# Tuning a nanobody against a cyclophilin-like domain

The target was a cyclophilin-like domain-containing protein from Bacillota.

Target sequence: MKRTRSLLFITVFSLSVLLAGCSNSEQAESKPGSSASVQVEASSESQTTDSETIEEENSVMNMIVQVGGSTFTATLEENAAVNALVEMMERGPVTIQMSDYSGFEKVGPLGTSLPTSNSQTTTQAGDIVLYQGNQIVIFYGSNSWSYTRLGRIDDLTGWEEALGSGTVTVTFSLEA

Starting nanobody, numbered sequentially along the chain: EVQLVESGGGLVQAGGSLRLSCVASGITLENSGNAWYRQPPGNERDWVATIRGERIGYADSVKGRFTVSRDNAKNTLYLQMNSLEPEDTATYYCWDPYYDIWGQGTLVTVSS

Here is the predicted structure of the unmutated complex.
Amino acid sequence: MKRTRSLLFITVFSLSVLLAGCSNSEQAESKPGSSASVQVEASSESQTTDSETIEEENSVMNMIVQVGGSTFTATLEENAAVNALVEMMERGPVTIQMSDYSGFEKVGPLGTSLPTSNSQTTTQAGDIVLYQGNQIVIFYGSNSWSYTRLGRIDDLTGWEEALGSGTVTVTFSLEA
Amino acid sequence: EVQLVESGGGLVQAGGSLRLSCVASGITLENSGNAWYRQPPGNERDWVATIRGERIGYADSVKGRFTVSRDNAKNTLYLQMNSLEPEDTATYYCWDPYYDIWGQGTLVTVSS
Repeated sequence: MKRTRSLLFITVFSLSVLLAGCSNSEQAESKPGSSASVQVEASSESQTTDSETIEEENSVMNMIVQVGGSTFTATLEENAAVNALVEMMERGPVTIQMSDYSGFEKVGPLGTSLPTSNSQTTTQAGDIVLYQGNQIVIFYGSNSWSYTRLGRIDDLTGWEEALGSGTVTVTFSLEA
Repeated sequence: EVQLVESGGGLVQAGGSLRLSCVASGITLENSGNAWYRQPPGNERDWVATIRGERIGYADSVKGRFTVSRDNAKNTLYLQMNSLEPEDTATYYCWDPYYDIWGQGTLVTVSS
């Protein structure tokens, strides 16, 4: 059947979103600077062990962004949206047609929705964000809007030139 | 099904005005961000204007001449085009990036 189920994911959300309970931990603001995945074993091992195993995941904190013939590196944020995006990129590069939207950003569809942690965010050139759960936005200017941060281009040399005007194909992938 | 339908195009003399409409069904434009694009004959689609909440942006080539607006009661996006020039000749499209849909377009021809 050649008909891709274009709307399949929209119908699934009606019931799983009930667990607002976890929202109370929101104030954690994670200022403690601890990788969220680490805390758990606080159990009885107060022995000498805990200090050693806070394994960083490997360097999956970086993302490669290819625009035309140019390649850029982005540093990824730590949040649920990024975790989901990384899982997508583990299955292969994510290629998106990205179009100008307001004169300071390119916007393109992911083809799926990611978990959001939206907040009012003032962006700058090189920022990469999730918009409305299902769109990636890359900035060559500034905006203040409700976004979930995904990452940021490390070196902006040639960035705006690579993006150009109009629609551009952008590929997001993990560093090997 | 989500649909966007443009209308209001036609032939107009340079210096004239037109108002384009984009009627949406299957979505509520009040809660959406949408853009106008245009495709001149033989060329790529060019961004014209965007309205998202209260934020409005215009391409430099149309600033001061074009105005985008939204009528929530009619679920319709408008593009008011004044002081039209032959260079504005194009097929005009509306786009909803959330659903990744485009309308079929409406042709505007500006004669000198």

All structures and effects on binding described here were computed, not measured.

## The CDR3 and CDR1 loops

With D100Y in CDR3, the binder was predicted to bind the target worse. Neither the Asp100 nor the Tyr100 binder could be placed reliably on the target, so contacts offered no explanation. The starting design remained the parent sequence.

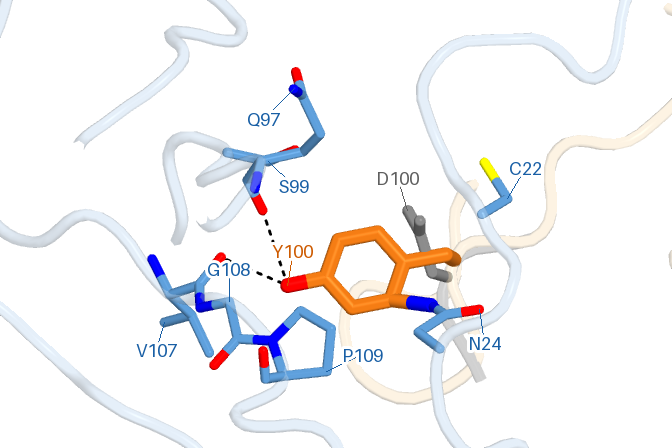
D100Y near target Ser99, Val107 and Pro109, with the old binder laid onto the new pose (old side chain gray, new one orange, target residues blue). In every panel, a dashed line is a polar contact in that particular model; some don't hold up in repeat predictions, and the text doesn't count them.

When S32D was introduced into CDR1, the modelled complex was far tighter. The binder now settled into a defined position, with its Asp32 grazing target Tyr131 and Gln132. A carboxylate may suit these polar neighbours, although such light contact hardly explained so large a gain. This variant became the parent sequence.

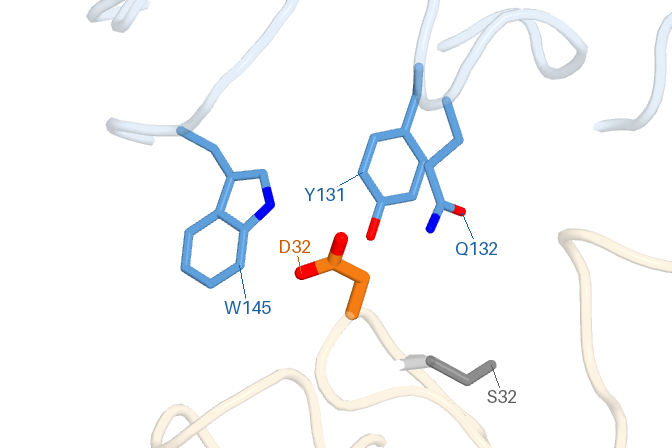
S32D with target Tyr131, Gln132 and Trp145.

Benchmarked against the parent sequence, the P97Q variant ranked far lower for predicted binding. Pro97 in CDR3 had rested against target Tyr101, and with glutamine the binder no longer had a dependable placement. Proline probably supplied both a compact nonpolar surface and a fixed loop shape, and it was retained.

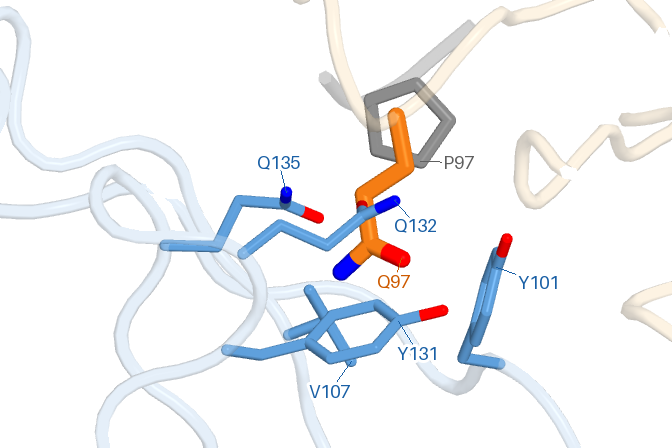
P97Q laid onto the earlier pose, near target Tyr101, Tyr131 and Gln135.

## CDR2 and the neighbouring loops

The binder bearing G57H outperformed the parent sequence by a wide margin in the predictions. Gly57 in CDR2 had made no consistent contact, whereas histidine lay against target Ser102 and Phe104. The binder also shifted, bringing its Trp95 onto target Tyr101. The new ring likely covered surface that glycine could not reach. The change was carried forward.

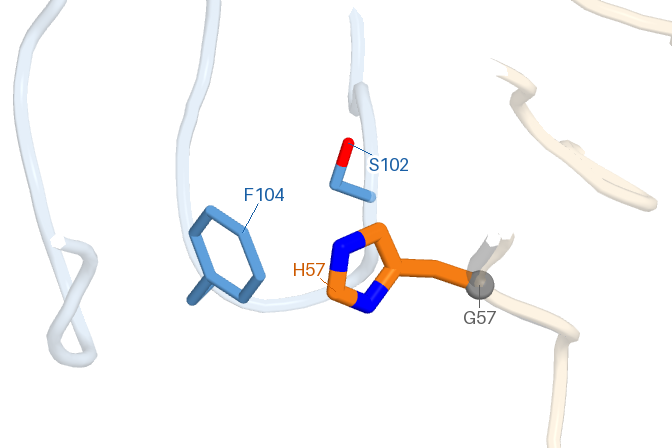
G57H beside target Ser102 and Phe104, with the old binder laid onto the new pose.

Here D32W and D100M together sharply lowered computed binding. The binder's Asp32 had brushed target Gln132 and its Asp100 had leaned on target Pro109, but the variant could not be positioned with confidence. Both changes replaced a small acid with a larger hydrophobic group, and either could have been responsible. Neither was kept.

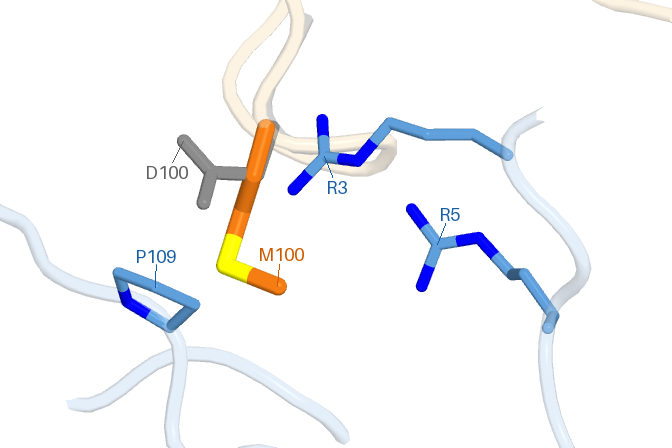
D100M laid onto the earlier pose, near target Arg3, Arg5 and Pro109.

Introducing P97Y into CDR3 greatly lowered the binder's expected affinity. Proline's contact with target Tyr101 again gave way to an uncertain placement. Since an aromatic ring failed as the polar glutamine had, the position seemed to need proline's small size or backbone restraint. The parent sequence stood.

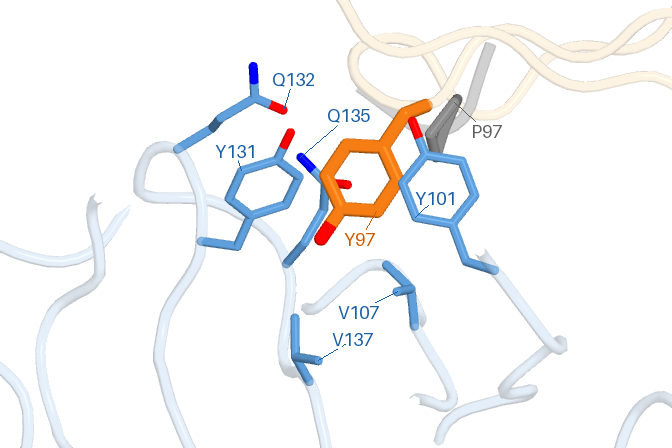
P97Y laid onto the earlier pose, among target Tyr101, Val107, Tyr131 and Val137.

With E30D in CDR1 and R55Q in CDR2, the binder was predicted to bind better. Neither acid at position 30 held a steady contact. Binder Gln55 did what arginine had done, hydrogen bonding to target Asn143 and the Ser144 backbone while lying against Trp145, so those contacts needed no positive charge. The pose shifted, and binder Asp32 gained a hydrogen bond to target Gln132. That may have helped, but neither change could be credited alone. Both entered the parent sequence.

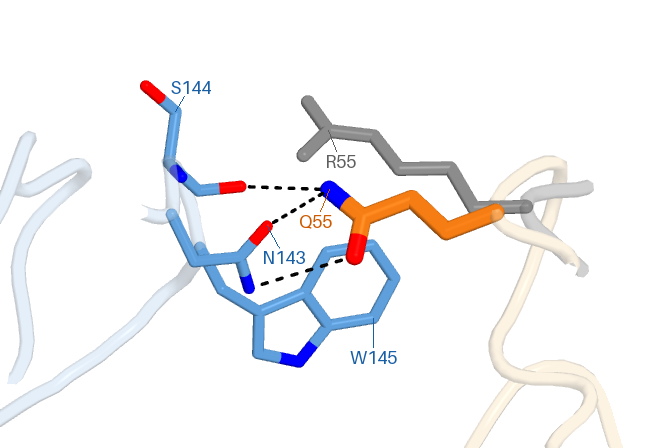
R55Q with target Asn143, Ser144 and Trp145, the old binder laid onto the new pose.

## The edges of CDR1 and CDR3

When N31D was introduced into CDR1, the modelled complex was weaker. Binder Asn31 had lightly touched target Trp145, while aspartate made no lasting contact and the binder moved. A third consecutive acid, between its Asp30 and Asp32, may have unsettled the loop. The change was dropped.

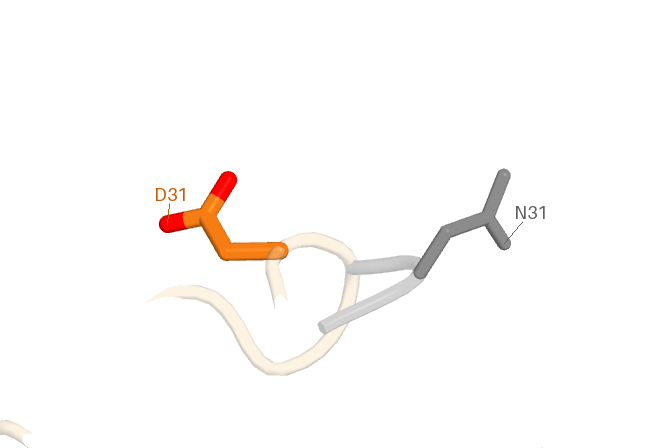
N31D with the old binder laid onto the new pose and no target residue near enough to draw.

Compared with the parent sequence, the variant with I27E and Y99G ranked higher for predicted binding. Neither old residue had consistently engaged the target. Now Glu27 in CDR1 lay against target Arg3, and Gly99 in CDR3 grazed target Asn134.

As the pose shifted, binder Asp32 exchanged its earlier hydrogen bond for backbone bonds to target Tyr131 and Gln132, and binder Trp95 reached target Val107. Binder Gly33 and Asn34 lost their backbone bonds to target Tyr101. An acid near arginine or a more pliable CDR3 could each have contributed, and both changes were carried forward.

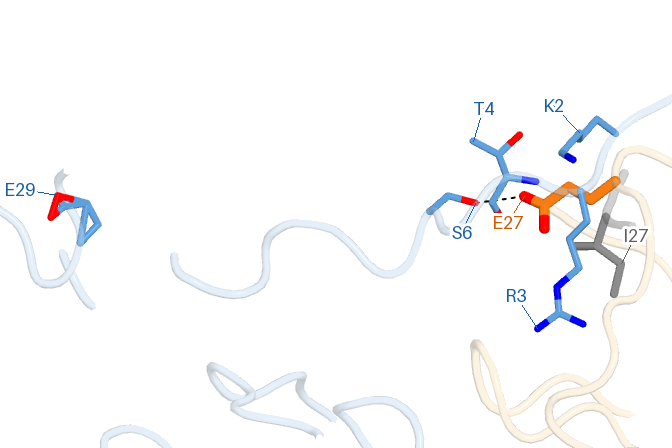
I27E with target Lys2, Arg3, Thr4 and Ser6.

The binder bearing D100E underperformed the parent sequence in the predictions. Glutamate kept this CDR3 position's contact with target Pro109 and added a hydrogen bond to target Gln135, while binder Glu27 picked up target Lys2. However, binder Pro97 came away from target Tyr101. That loss may have outweighed the new contacts, and aspartate stayed.

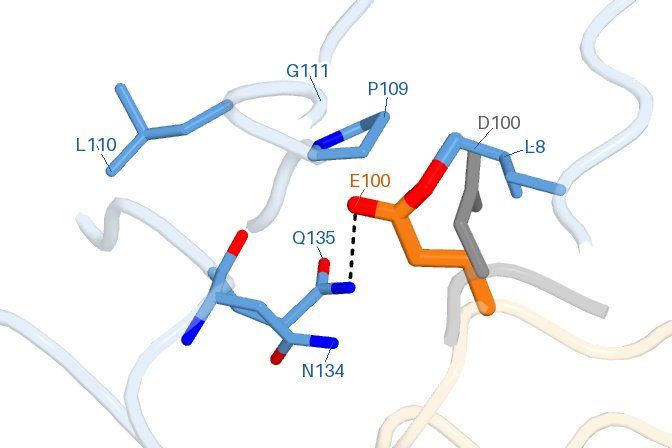
D100E with target Pro109, Asn134 and Gln135.

## Around target Tyr101 and Gln132

Here T50A in CDR2 lowered computed binding steeply. Threonine had both pressed against target Tyr101 and hydrogen bonded to its backbone. Alanine, lacking a hydroxyl, kept only the packing. Binder Asn34 and Ile51 gained backbone bonds to that tyrosine, but binder Asp32 lost its bonds to target Tyr131 and Gln132. Threonine's hydroxyl and branched shape probably helped seat the binder, and the change was discarded.

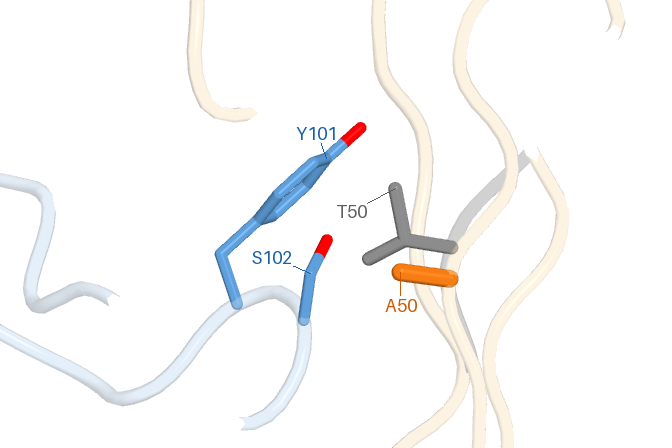
T50A beside target Tyr101 and Ser102.

Introducing W95Y and Y98W into CDR3 lowered the expected affinity. Binder Trp95 had covered target Tyr101, Val107 and Gln135, whereas the smaller tyrosine held none of them. Binder Trp98 kept Tyr98's contact with target Arg5, added packing against target Arg3 and Gln132, and made its backbone bond to target Asn134 instead of Gln132. Binder Pro97 lost its own bond to that asparagine. Losing the broad indole at 95 was a plausible cause, though it was never tested alone. Neither change was kept.

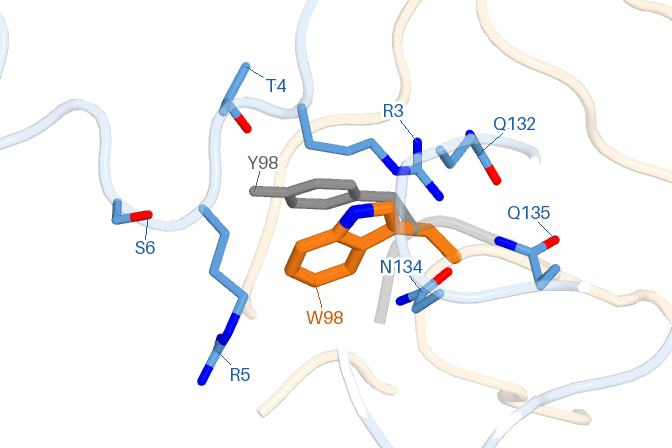
Y98W with target Arg3, Arg5, Gln132 and Asn134.

With T50S in CDR2 and D96N in CDR3, the binder was predicted to bind far worse. Serine preserved both the hydrogen bond and the packing with target Tyr101, and binder position 96 had no regular contact before or after. Yet the pose moved, separating binder Asp32 from target Gln132 and binder Tyr37 from target Ser99. Similar losses with T50A suggested that threonine's methyl group mattered, but Asp96 might also have supported the shape of CDR3. The parent sequence was unchanged.

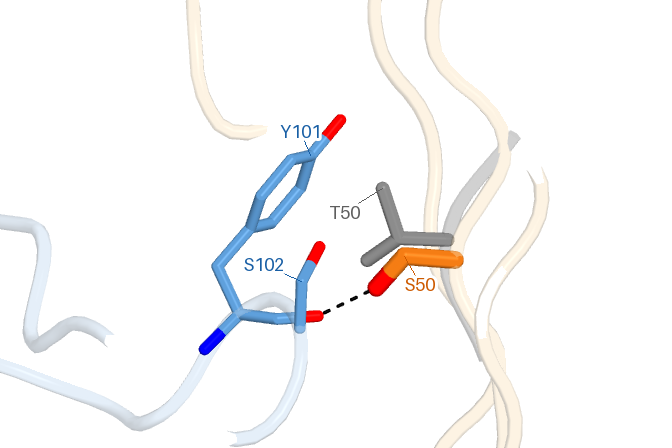
T50S beside target Tyr101 and Ser102.

When N31D and R52Y were introduced together, the modelled complex was much weaker. Arg52 in CDR2 had formed a salt bridge with target Glu105, hydrogen bonded to target Ser102 and Tyr147, and lain against target Tyr101, Tyr131 and Trp145. Tyrosine kept some of the aromatic packing but none of those polar links. It bonded instead to target Asn143, which binder Gln55 released. Binder position 31 skimmed target Trp145 in both designs. Losing the arginine network was probably costly, although N31D had also been unfavourable alone. Both changes were dropped.

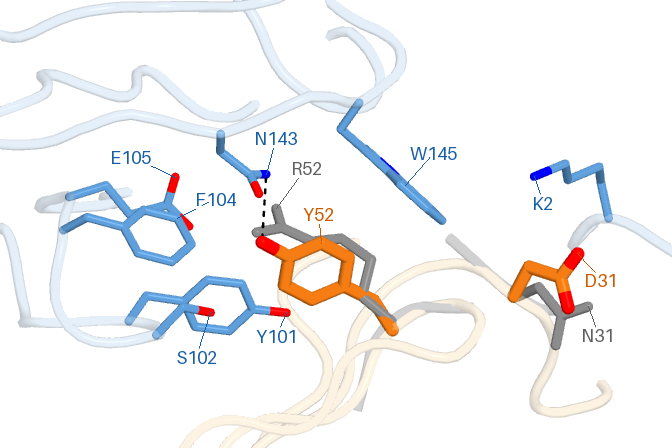
R52Y and N31D with target Tyr101, Ser102, Glu105, Asn143 and Trp145.

Set against the parent sequence, the variant with G33L and D100N ranked lower for predicted binding. Gly33 in CDR1 had just reached target Tyr101, Tyr131 and Gln132, while leucine grazed only Tyr101. Binder Asn100 kept aspartate's contact with target Pro109. In the shifted pose, binder Tyr98 gained contacts with target Gln132 and Asn134, but binder Asp32 and Arg52 left target Gln132 and Tyr131, respectively. Either leucine's bulk or the lost charge could have been responsible, and neither change was adopted.

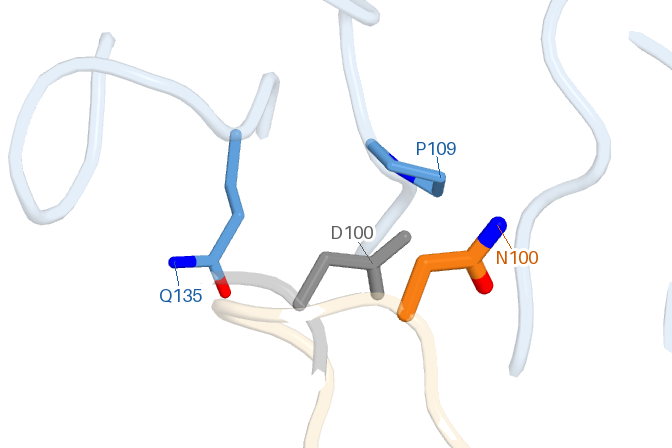
D100N with target Pro109 and Gln135.

The binder bearing D96P and Y98D in CDR3 fell far below the parent sequence in the predictions. Position 96 still made no steady contact. Binder Tyr98 had rested on target Arg5 and made a backbone bond to target Gln132, whereas aspartate only brushed target Pro109. Binder Asp32 and Pro97 each lost a backbone bond, and binder Asp100 lost its packing. Proline may have distorted the loop, or the aromatic ring may have been needed. Both changes were discarded.

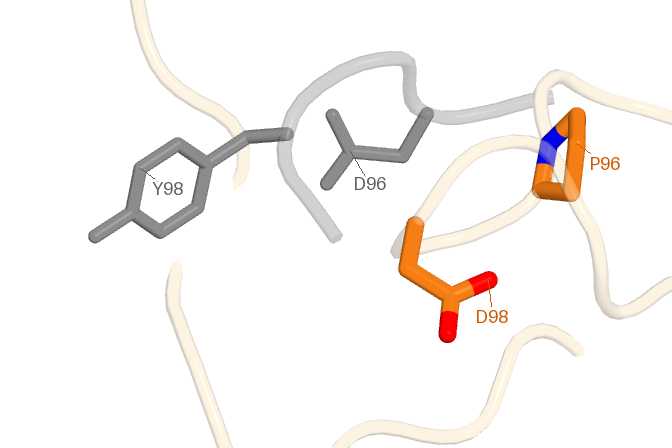
Y98D and D96P with the old binder laid onto the new pose and no target residue near enough to draw.

## The interface as a whole

The best design carried I27E, E30D, S32D, R55Q, G57H and Y99G. It had a confidently modelled interface and far better predicted binding than the start.

Final sequence: EVQLVESGGGLVQAGGSLRLSCVASGETLDNDGNAWYRQPPGNERDWVATIRGEQIHYADSVKGRFTVSRDNAKNTLYLQMNSLEPEDTATYYCWDPYGDIWGQGTLVTVSS

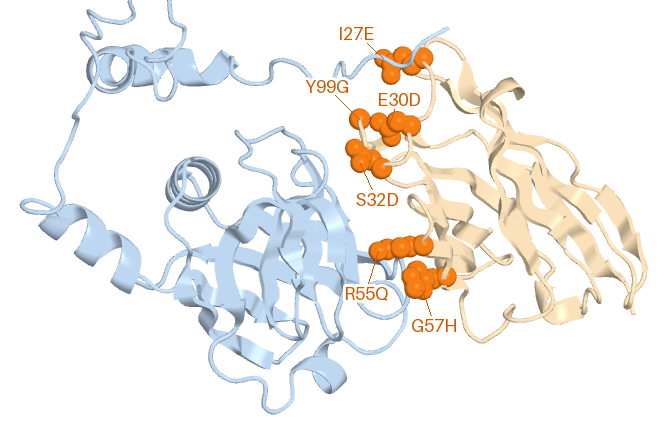
The final complex, with the target pale blue, the binder pale orange and the changed side chains as orange spheres.

The predictions favoured a binder that enclosed target Tyr101 with Ala35, Trp47, Thr50, Arg52, Trp95 and Pro97, while framework Tyr37 met target Ser99 and Asp100. Single changes supported a branched hydroxyl side chain at 50, proline at 97, aspartate at 32 beside target Tyr131 and Gln132, and a histidine ring at 57 against target Phe104. Paired changes pointed less firmly to a large indole at 95, arginine at 52 facing target Glu105, glutamine at 55, tyrosine at 98, and glycines at 33 and 99. Acids appeared to suit the target's basic N-terminus, where binder Glu27 met target Arg3 and binder Asp30 formed a salt bridge with target Arg5 in the final model.

The predictions argued against adding an acid at binder position 31, replacing its Asp100, shrinking its Thr50 or exchanging its Pro97. They favoured keeping the contacts around target Tyr101 and Gln132 intact over trading them for new ones at the edge.